A tryptophan on a helix, with a glycine one turn away, marked the site on this target, a transmembrane protein from Sphingomonas. The binder was a nanobody. All structures here were modelled, so every effect on binding is a prediction rather than a measurement.

Target sequence: MSNVQIQYPAAIVEPGTTFFQQAKLWLIDAAGLEKDALHIYFALILLFGSVWLFRWPLRSWKPFALILAFALIGEAWDIRDGLLTRVPLAVSVPLSLHDLWNTMFWPLAILLLARFTRVFDGQPAAVGPLDE

Starting nanobody: QVQLQESGGGLVQAGGSLRLSCAASGSTSSIYTMGWYRQAPGKQRELVAHSIGGHYTNYADSVKGRFTISRDNAKNTVYLQMNSLKPEDTAVYYCNAHESLFYFLNFRYWGQGTQVTVSS

Structure prediction before any mutation:
């Protein structure tokens, strides 16, 4: 008769109705960040957090691959959720590409800067009177 | 968070028209679907119409050609123009919004509902 799952869940569904979900929403609201900014900050936090936690150099592909894997899994999940609620791919795919752009731009840029420039190299210690 | 405020319900004679409005307030930049459900006494809540991304609309078969959903993205407001109303359309009409804020953070919001009564 019907395979539509969105019709029969609770007649009123409150987002973040559990204490845990409400705490997440409060933290996001308190940060005061728009959706695009959330993706950029998340990517940078994961980039530098994984570098710090796992002692990976910035030139390594590992931080980039980690962020990309999370983003692709998250986008696949969000597209699936949209399909279950009758959102067509013509809407979901451009939104996913926008989110991927926001997530992956700076991790890629930082990787390339670390691999192909000296922008992250330290300054040699000053020797002699040139700094005096 | 998002709050939804419905308006425009009431009593109308069969063949008449009503226009429902639903205004979204709060953190609304991540809302991509807004629409209307209805629930008649003793029945399950059913989809009436969705406006998805401001470009796509879905209608229940029972209302196609009679109801029109429209959306004003600048005001974060969705409208339901209900024409050629029938007594079968009598129900509480609920505004609904779907938000995708971030990866895995998808939320649904409901208004409190507005009564539409169609007398014969």
């Amino acid at each position: 008769m019907s395979n539509v799952q969105i019709q029969y869940p609770a007649a009123i569904v409150e987002p973040g109705t559990t204490f845990f979900q409400q705490a997440k929403l409060w933290l996001i609201d308190a940060a005061g960040l728009e959706k695009d900014a959330l993706h950029i900050y998340f990517a940078l936090i994961l980039l530098f957090g994984s570098v710090w936690l796992f002692r990976w150099p910035l030139r390594s592909w590992k931080p980039f691959a980690l962020i990309l894997a999370f983003a692709l899994i998250g986008e696949a999940w969000d597209i699936r959720d949209g399909l279950l609620t009758r959102v067509p791919l013509a809407v979901s795919v451009p939104l996913s590409l926008h989110d991927l752009w926001n997530t992956m731009f700076w991790p890629l840029a930082i990787l390339l800067l670390a691999r192909f420039t000296r922008v992250f190299d330290g300054q040699p210690a000053a020797v002699g009177p040139l700094d005096e | 968070q998002v709050q939804l405020q419905e308006s425009g319900g009431g009593l109308v004679q069969a063949g008449g028209s009503l226009r429902l409005s639903c205004a979204a307030s709060g953190s609304t930049s991540s809302i991509y679907t807004m629409g209307w459900y209805r629930q008649a006494p003793g029945k399950q809540r059913e989809l009436v119409a969705h406006s998805i991304g401001g470009h796509y609309t879905n209608y229940a078969d029972s209302v196609k050609g009679r109801f029109t959903i429209s959306r004003d993205n600048a005001k974060n407001t969705v409208y339901l123009q209900m024409n050629s109303l029938k007594p079968e359309d009598t129900a509480v009409y609920y505004c609904n919004a779907h938000e995708s804020l971030f990866y895995f953070l998808n939320f649904r919001y409901w208004g409190q509902g507005t009564q539409v009564t169609v007398s014969s």

Numbering ran sequentially along each chain, without an antibody scheme. The nanobody's CDR3 lay against the target's helices, with F102 at H39 and F42, Y103 at F70 and E75, and F104 at G74 and W77. Each trial mutated the best design so far, called the reference. Below, mutated residues are the binder's and the partners they touch are the target's.

Trial 1 made N58D in CDR2, where the asparagine had grazed the target's R86. Predicted affinity rose, and this became the reference. The binder settled a little differently and the aspartate formed a salt bridge with R86, suggesting that this loop arginine suited a negative partner.

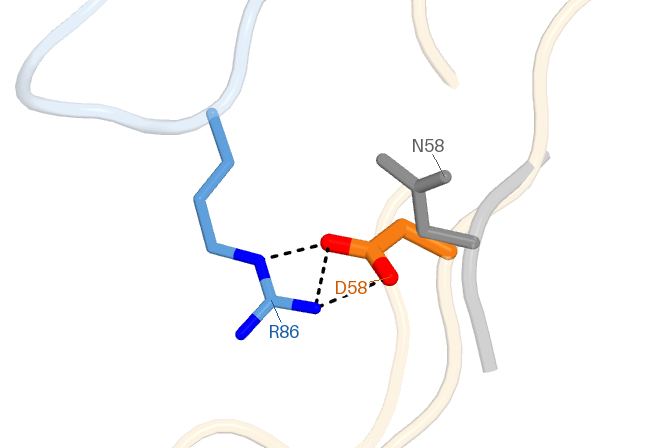
N58D beside the target's R86, with the old side chain gray, the new one orange and target residues blue. These views use one predicted model apiece and draw its polar contacts as dashes; the discussion ignores those that don't recur across predictions.

Trial 2 combined Y103Q and L105V in CDR3. The tyrosine had nestled among H39, F70, A71, G74 and E75 and hydrogen-bonded to T103, while the leucine had brushed Q21, K24 and I28. The predicted loss was large. No reliable complex emerged, and losing the well-seated ring was the likelier cause, although neither mutation was tested alone.

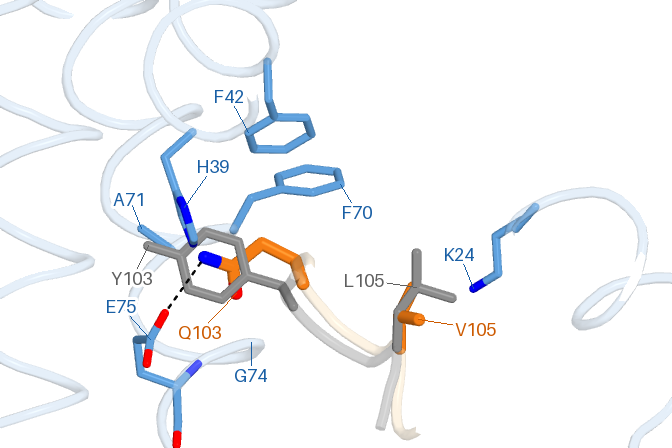
Y103Q and L105V with the target's K24, H39, F42, F70 and E75.

Trial 3 paired S27R in CDR1 with F107P in CDR3. The serine had just reached D29, and the phenylalanine had rested on Q21 and L25. The modelled interaction got stronger, and both were kept. R27 made a salt bridge with D29 and P107 retained L25. The added charge pair may have helped, as may a loop stiffened by proline.

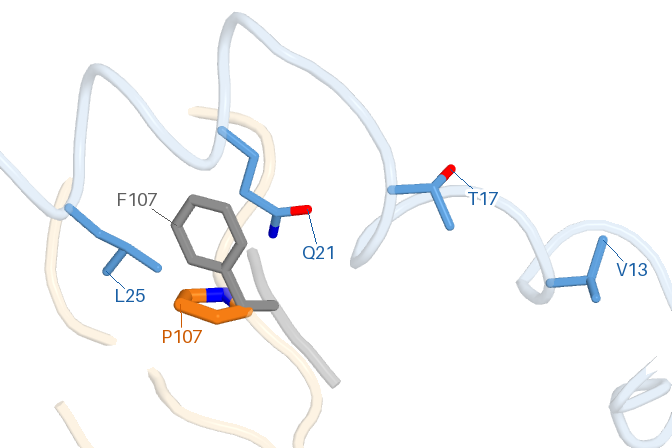
F107P with the target's V13, T17, Q21 and L25.

Trial 4 brought L101N, F102D and F104V into CDR3. L101 had touched I28, K35 and L38, F102 had covered L38, H39 and F42, and F104 had lain across F70, I73, G74 and W77. Predicted affinity fell sharply. The binder could not be placed with confidence, plausibly because so much nonpolar surface vanished at once.

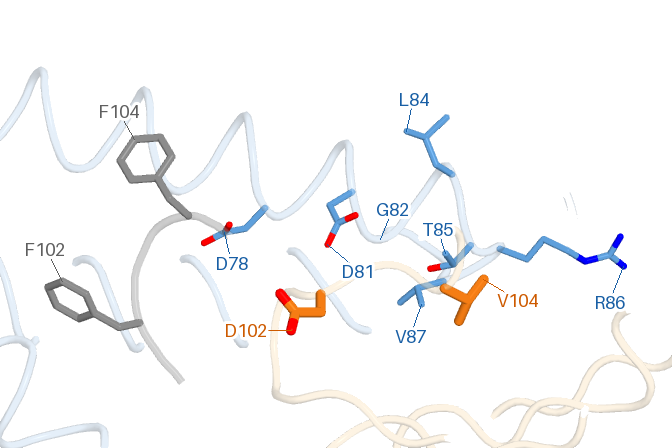
F104V and F102D, laid onto the earlier pose, with the target's D78, D81, T85 and R86.

Trial 5 made Y32E in CDR1, F102L and P107F. The old residues had met V87 and L95, the patch around H39, and L25, respectively. Predicted affinity was essentially unchanged, and the reference stood. In an adjusted pose, E32 paired with K35, L102 held H39 and F42, and F107 spread over K24, L25 and I28. The binder's S100 lost its hydrogen bonds to K35, so gains and losses may have cancelled.

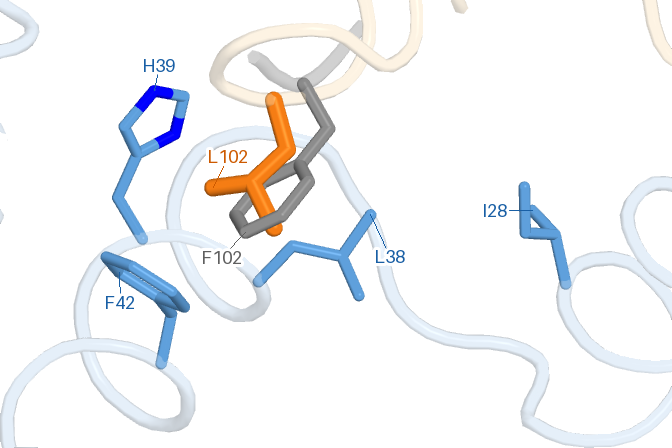
F102L with the target's I28, L38, H39 and F42.

Trial 6 tested L101R alone, replacing the leucine that lay against I28, K35 and L38. The result was a large predicted loss. With no trustworthy pose to inspect, the cause stayed uncertain, though in this background arginine may have been poorly accommodated near the positive K35.

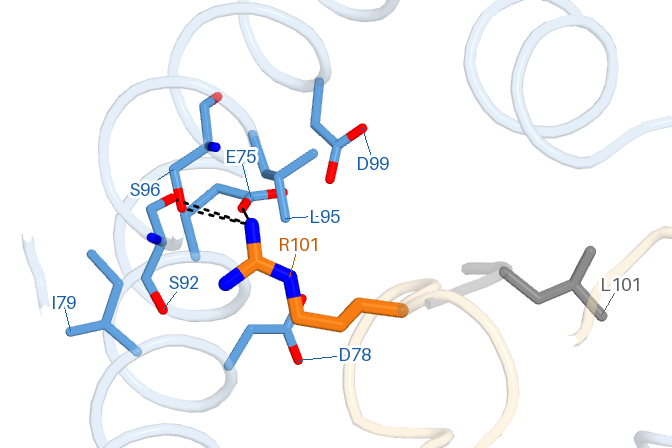
L101R with the target's E75, D78, S92, L95 and D99.

Trial 7 combined D58E, Y103N and L105Q. D58 had paired with R86, Y103 had occupied its niche between H39 and E75, and L105 had touched F20 and Q21. The modelled interaction got much weaker. Again no dependable complex formed, and the removal of the tyrosine, shared with trial 2, was the main suspect.

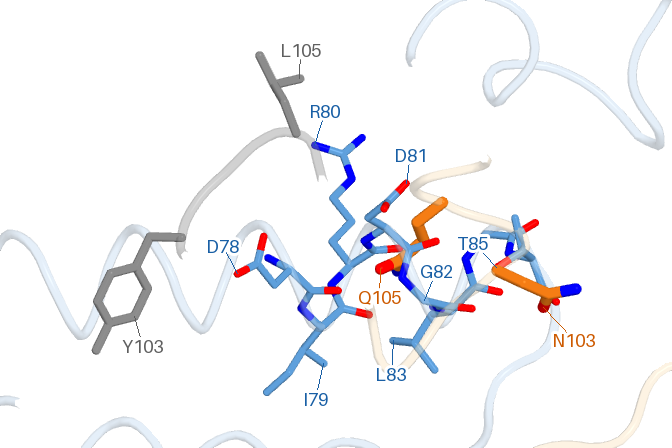
Y103N and L105Q, laid onto the earlier pose, with the target's D78, R80, D81 and T85.

Trial 8 made Y32L, S100N and L101R. Y32 had leaned on V87 and L95, S100 had hydrogen-bonded to K35, and L101 had met I28, K35 and L38. Predicted affinity increased, and all three were carried forward. L32 kept L95, N100 only skimmed its neighbours, and R101 formed a salt bridge with D29. The binder's Y103 also gained a hydrogen bond to E75. Since L101R alone had fared badly, the accompanying mutations probably let the arginine reach an acidic partner.

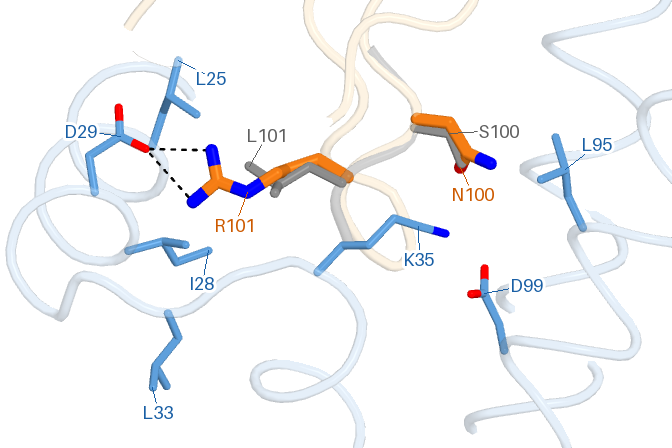
L101R and S100N with the target's I28, D29, K35, L95 and D99.

Trial 9 tested F104H, at the ring that spanned F70, I73, G74 and W77. Predicted affinity decreased steeply. Histidine hydrogen-bonded to W77 and D81 but let go of F70, I73 and G74, and as the binder moved, its R101 parted from D29. Polar bonds apparently could not replace a nonpolar ring over the flat spot left by the glycine.

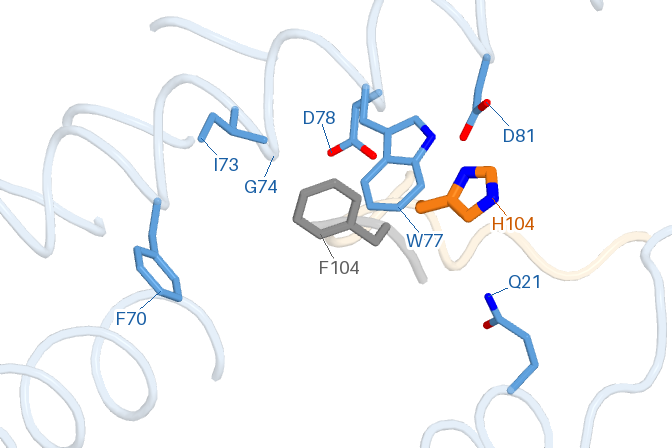
F104H with the target's F70, I73, G74, W77 and D81.

Trial 10 joined F104Y to R108N in CDR3. F104 had sat beside W77, and R108 had touched E14 and hydrogen-bonded to T85. A large predicted loss followed. The nanobody docked in another way, with Y104 against Y8, V13, T18 and T85, and N108 without a lasting partner. The added hydroxyl may not have fitted the original niche, but the second mutation clouded that reading.

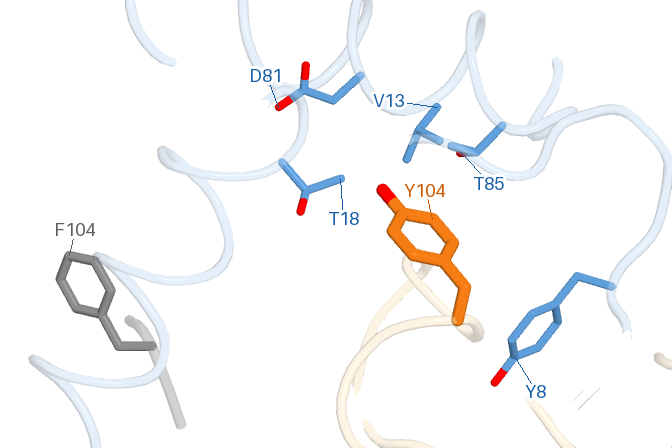
F104Y, with the old binder laid onto the new pose, near the target's Y8, V13, T18 and T85.

Trial 11 made S30D in CDR1 and F104E. The serine had lightly touched K35, and F104 had covered the patch from F70 to W77. Predicted affinity fell a long way. In a displaced pose, E104 kept only backbone hydrogen bonds, to Q21 and D78, while the binder's D30 sat near the target's E34. Lost packing and charge repulsion probably both contributed.

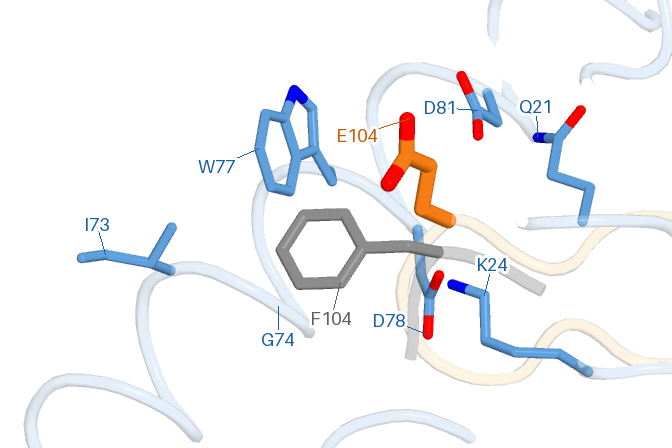
F104E with the target's Q21, I73, G74, W77 and D78.

Trial 12 combined L105G and R108D. The leucine had rested against K24, L25 and I28, and the arginine against E14 and T85. The modelled interaction got weaker. G105 made backbone hydrogen bonds to K24 and D78 but had no side chain to bury, and D108 lay close to the negative E14. Either could have explained the decline.

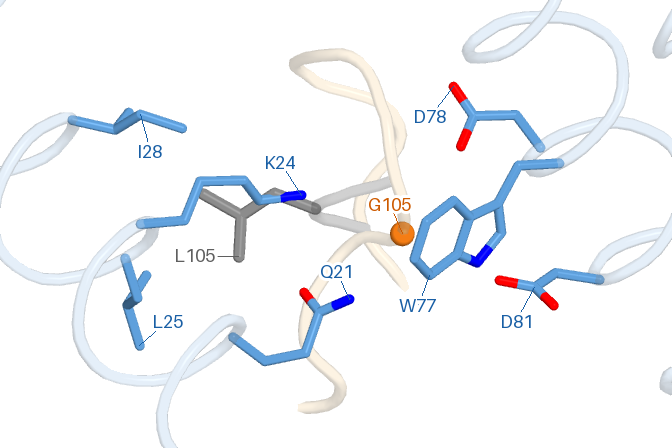
L105G with the target's K24, L25, I28 and D78.

Trial 13 made D58N and F102L, at the salt bridge to R86 and the ring on L38, H39 and F42. Predicted affinity decreased greatly. N58 bonded to the backbone of R86, and L102 no longer reached F42. Undoing trial 1 probably cost something, whereas the leucine's share was unclear, since it had been tolerated in different company in trial 5.

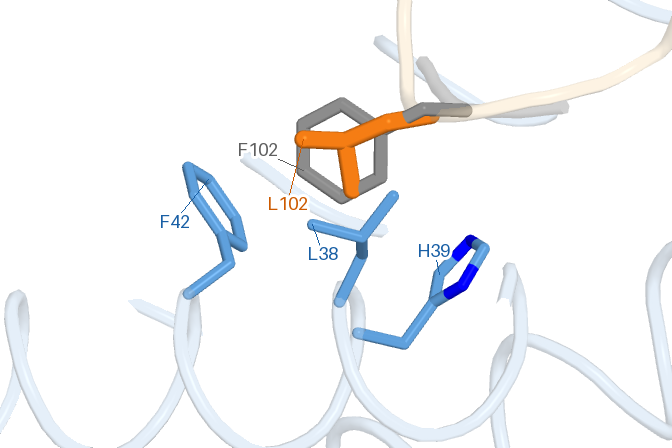
F102L with the target's L38, H39 and F42.

Trial 14 paired R27V with H50Y in CDR2. R27 had by then bonded to E34 and the backbone of L33, and H50 had lain against R86. This gave a predicted loss. Valine found no stable partner and tyrosine merely grazed T85, so weaker holds on both target loops were the likely reason.

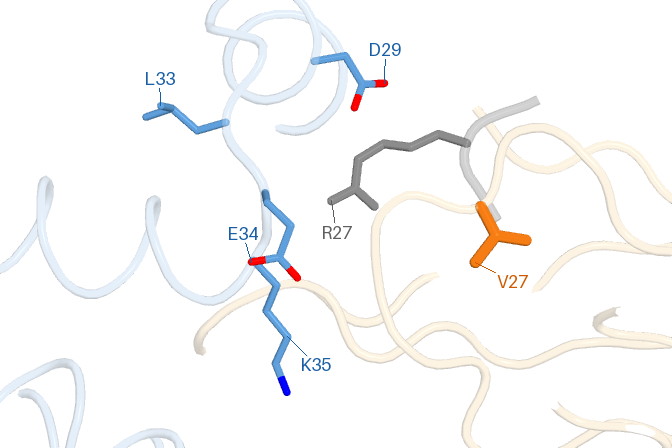
R27V with the target's D29, L33, E34 and K35.

Trial 15 made I52F in CDR2, F104R and L105S. I52 had touched V87, P88 and V91, F104 the W77 patch, and L105 the helix around L25. Predicted affinity fell. The binder adopted another orientation, with F52 on V91 and L95, S105 bonded to T17, and R104 beside the like-charged R86. Giving up the nonpolar CDR3 contacts probably drove the rearrangement.

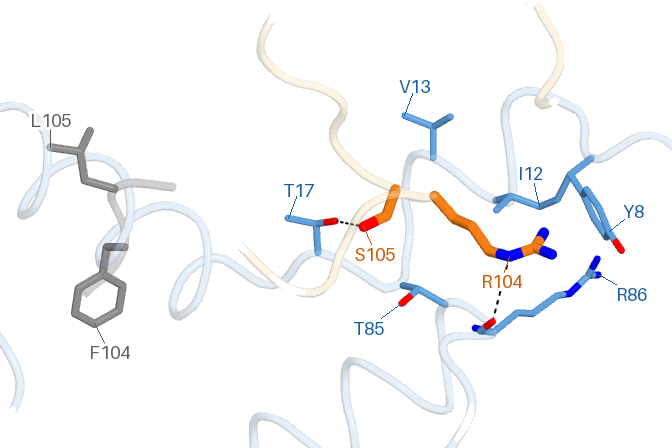
F104R and L105S, with the old binder laid onto the new pose, near the target's V13, T17, T85 and R86.

Trial 16 combined S29D in CDR1, F104I and R108I. S29 had hydrogen-bonded to E34, F104 had spanned F70 to W77, and R108 had met E14 and T85. The modelled interaction became far weaker. The binder slid, its new aspartate faced E34, and I108 had no persistent contact. I104 packed only against W77, hinting that a branched side chain could not stand in for a flat ring.

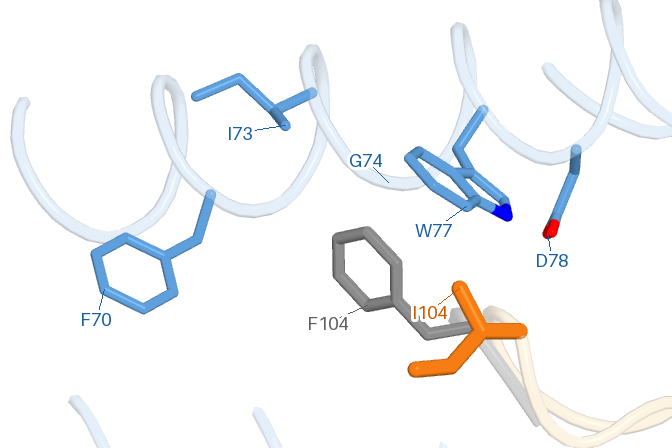
F104I with the target's F70, I73, G74, W77 and D78.

Trial 17 made Y56M in CDR2, with H98Y and R108H in CDR3. Y56 had rested on P88, H98 had brushed D81 and T85, and R108 had engaged E14 and T85. There was a predicted gain, and all three were kept. After some repositioning, M56 still met P88 and H108 still bonded to T85. Y98 lay on G82, T85 and V87 and hydrogen-bonded to the G82 backbone, a plausible though unisolated source of the gain.

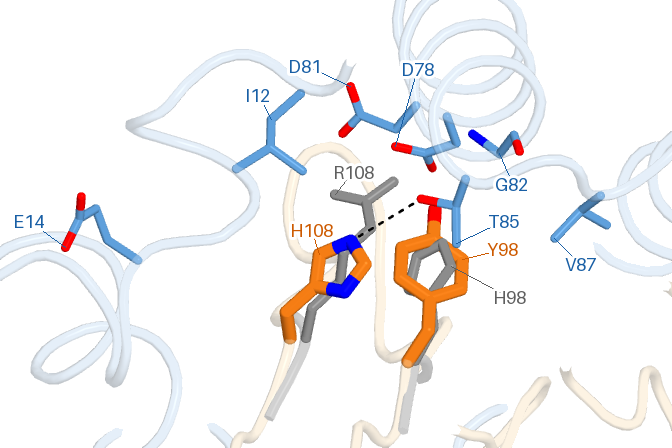
R108H and H98Y with the target's E14, D81, G82, T85 and V87.

That design was the best overall, with a confidently modelled interface and a predicted affinity far above the start. It carried S27R, Y32L, Y56M, N58D, H98Y, S100N, L101R, F107P and R108H.

Final nanobody: QVQLQESGGGLVQAGGSLRLSCAASGRTSSILTMGWYRQAPGKQRELVAHSIGGHMTDYADSVKGRFTISRDNAKNTVYLQMNSLKPEDTAVYYCNAYENRFYFLNPHYWGQGTQVTVSS

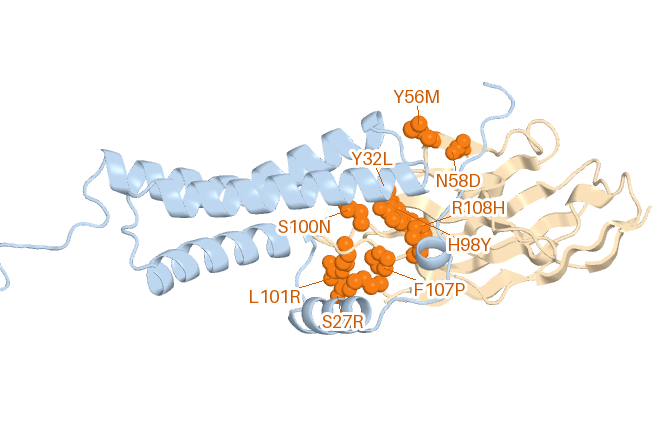
The final complex, target pale blue and binder pale orange, with side chains that differ from the start as orange spheres.

The predictions favored a nonpolar, largely aromatic CDR3 core: phenylalanine at 104 over the target's G74 and W77, tyrosine at 103 between H39 and E75, and leucine at 105 against L25. Phenylalanine was the safer choice at 102, by F42, and tyrosine at 98 appeared to suit G82 and T85. Around that core they favored complementary charges, with aspartate at 58 for R86 and arginine at 27 for D29 and E34. Arginine at 101 paid off only alongside the mutations at 32 and 100. They disfavored replacing Y103 or F104 and placing acids near the target's E14 or E34, although most of that evidence came from combined mutations.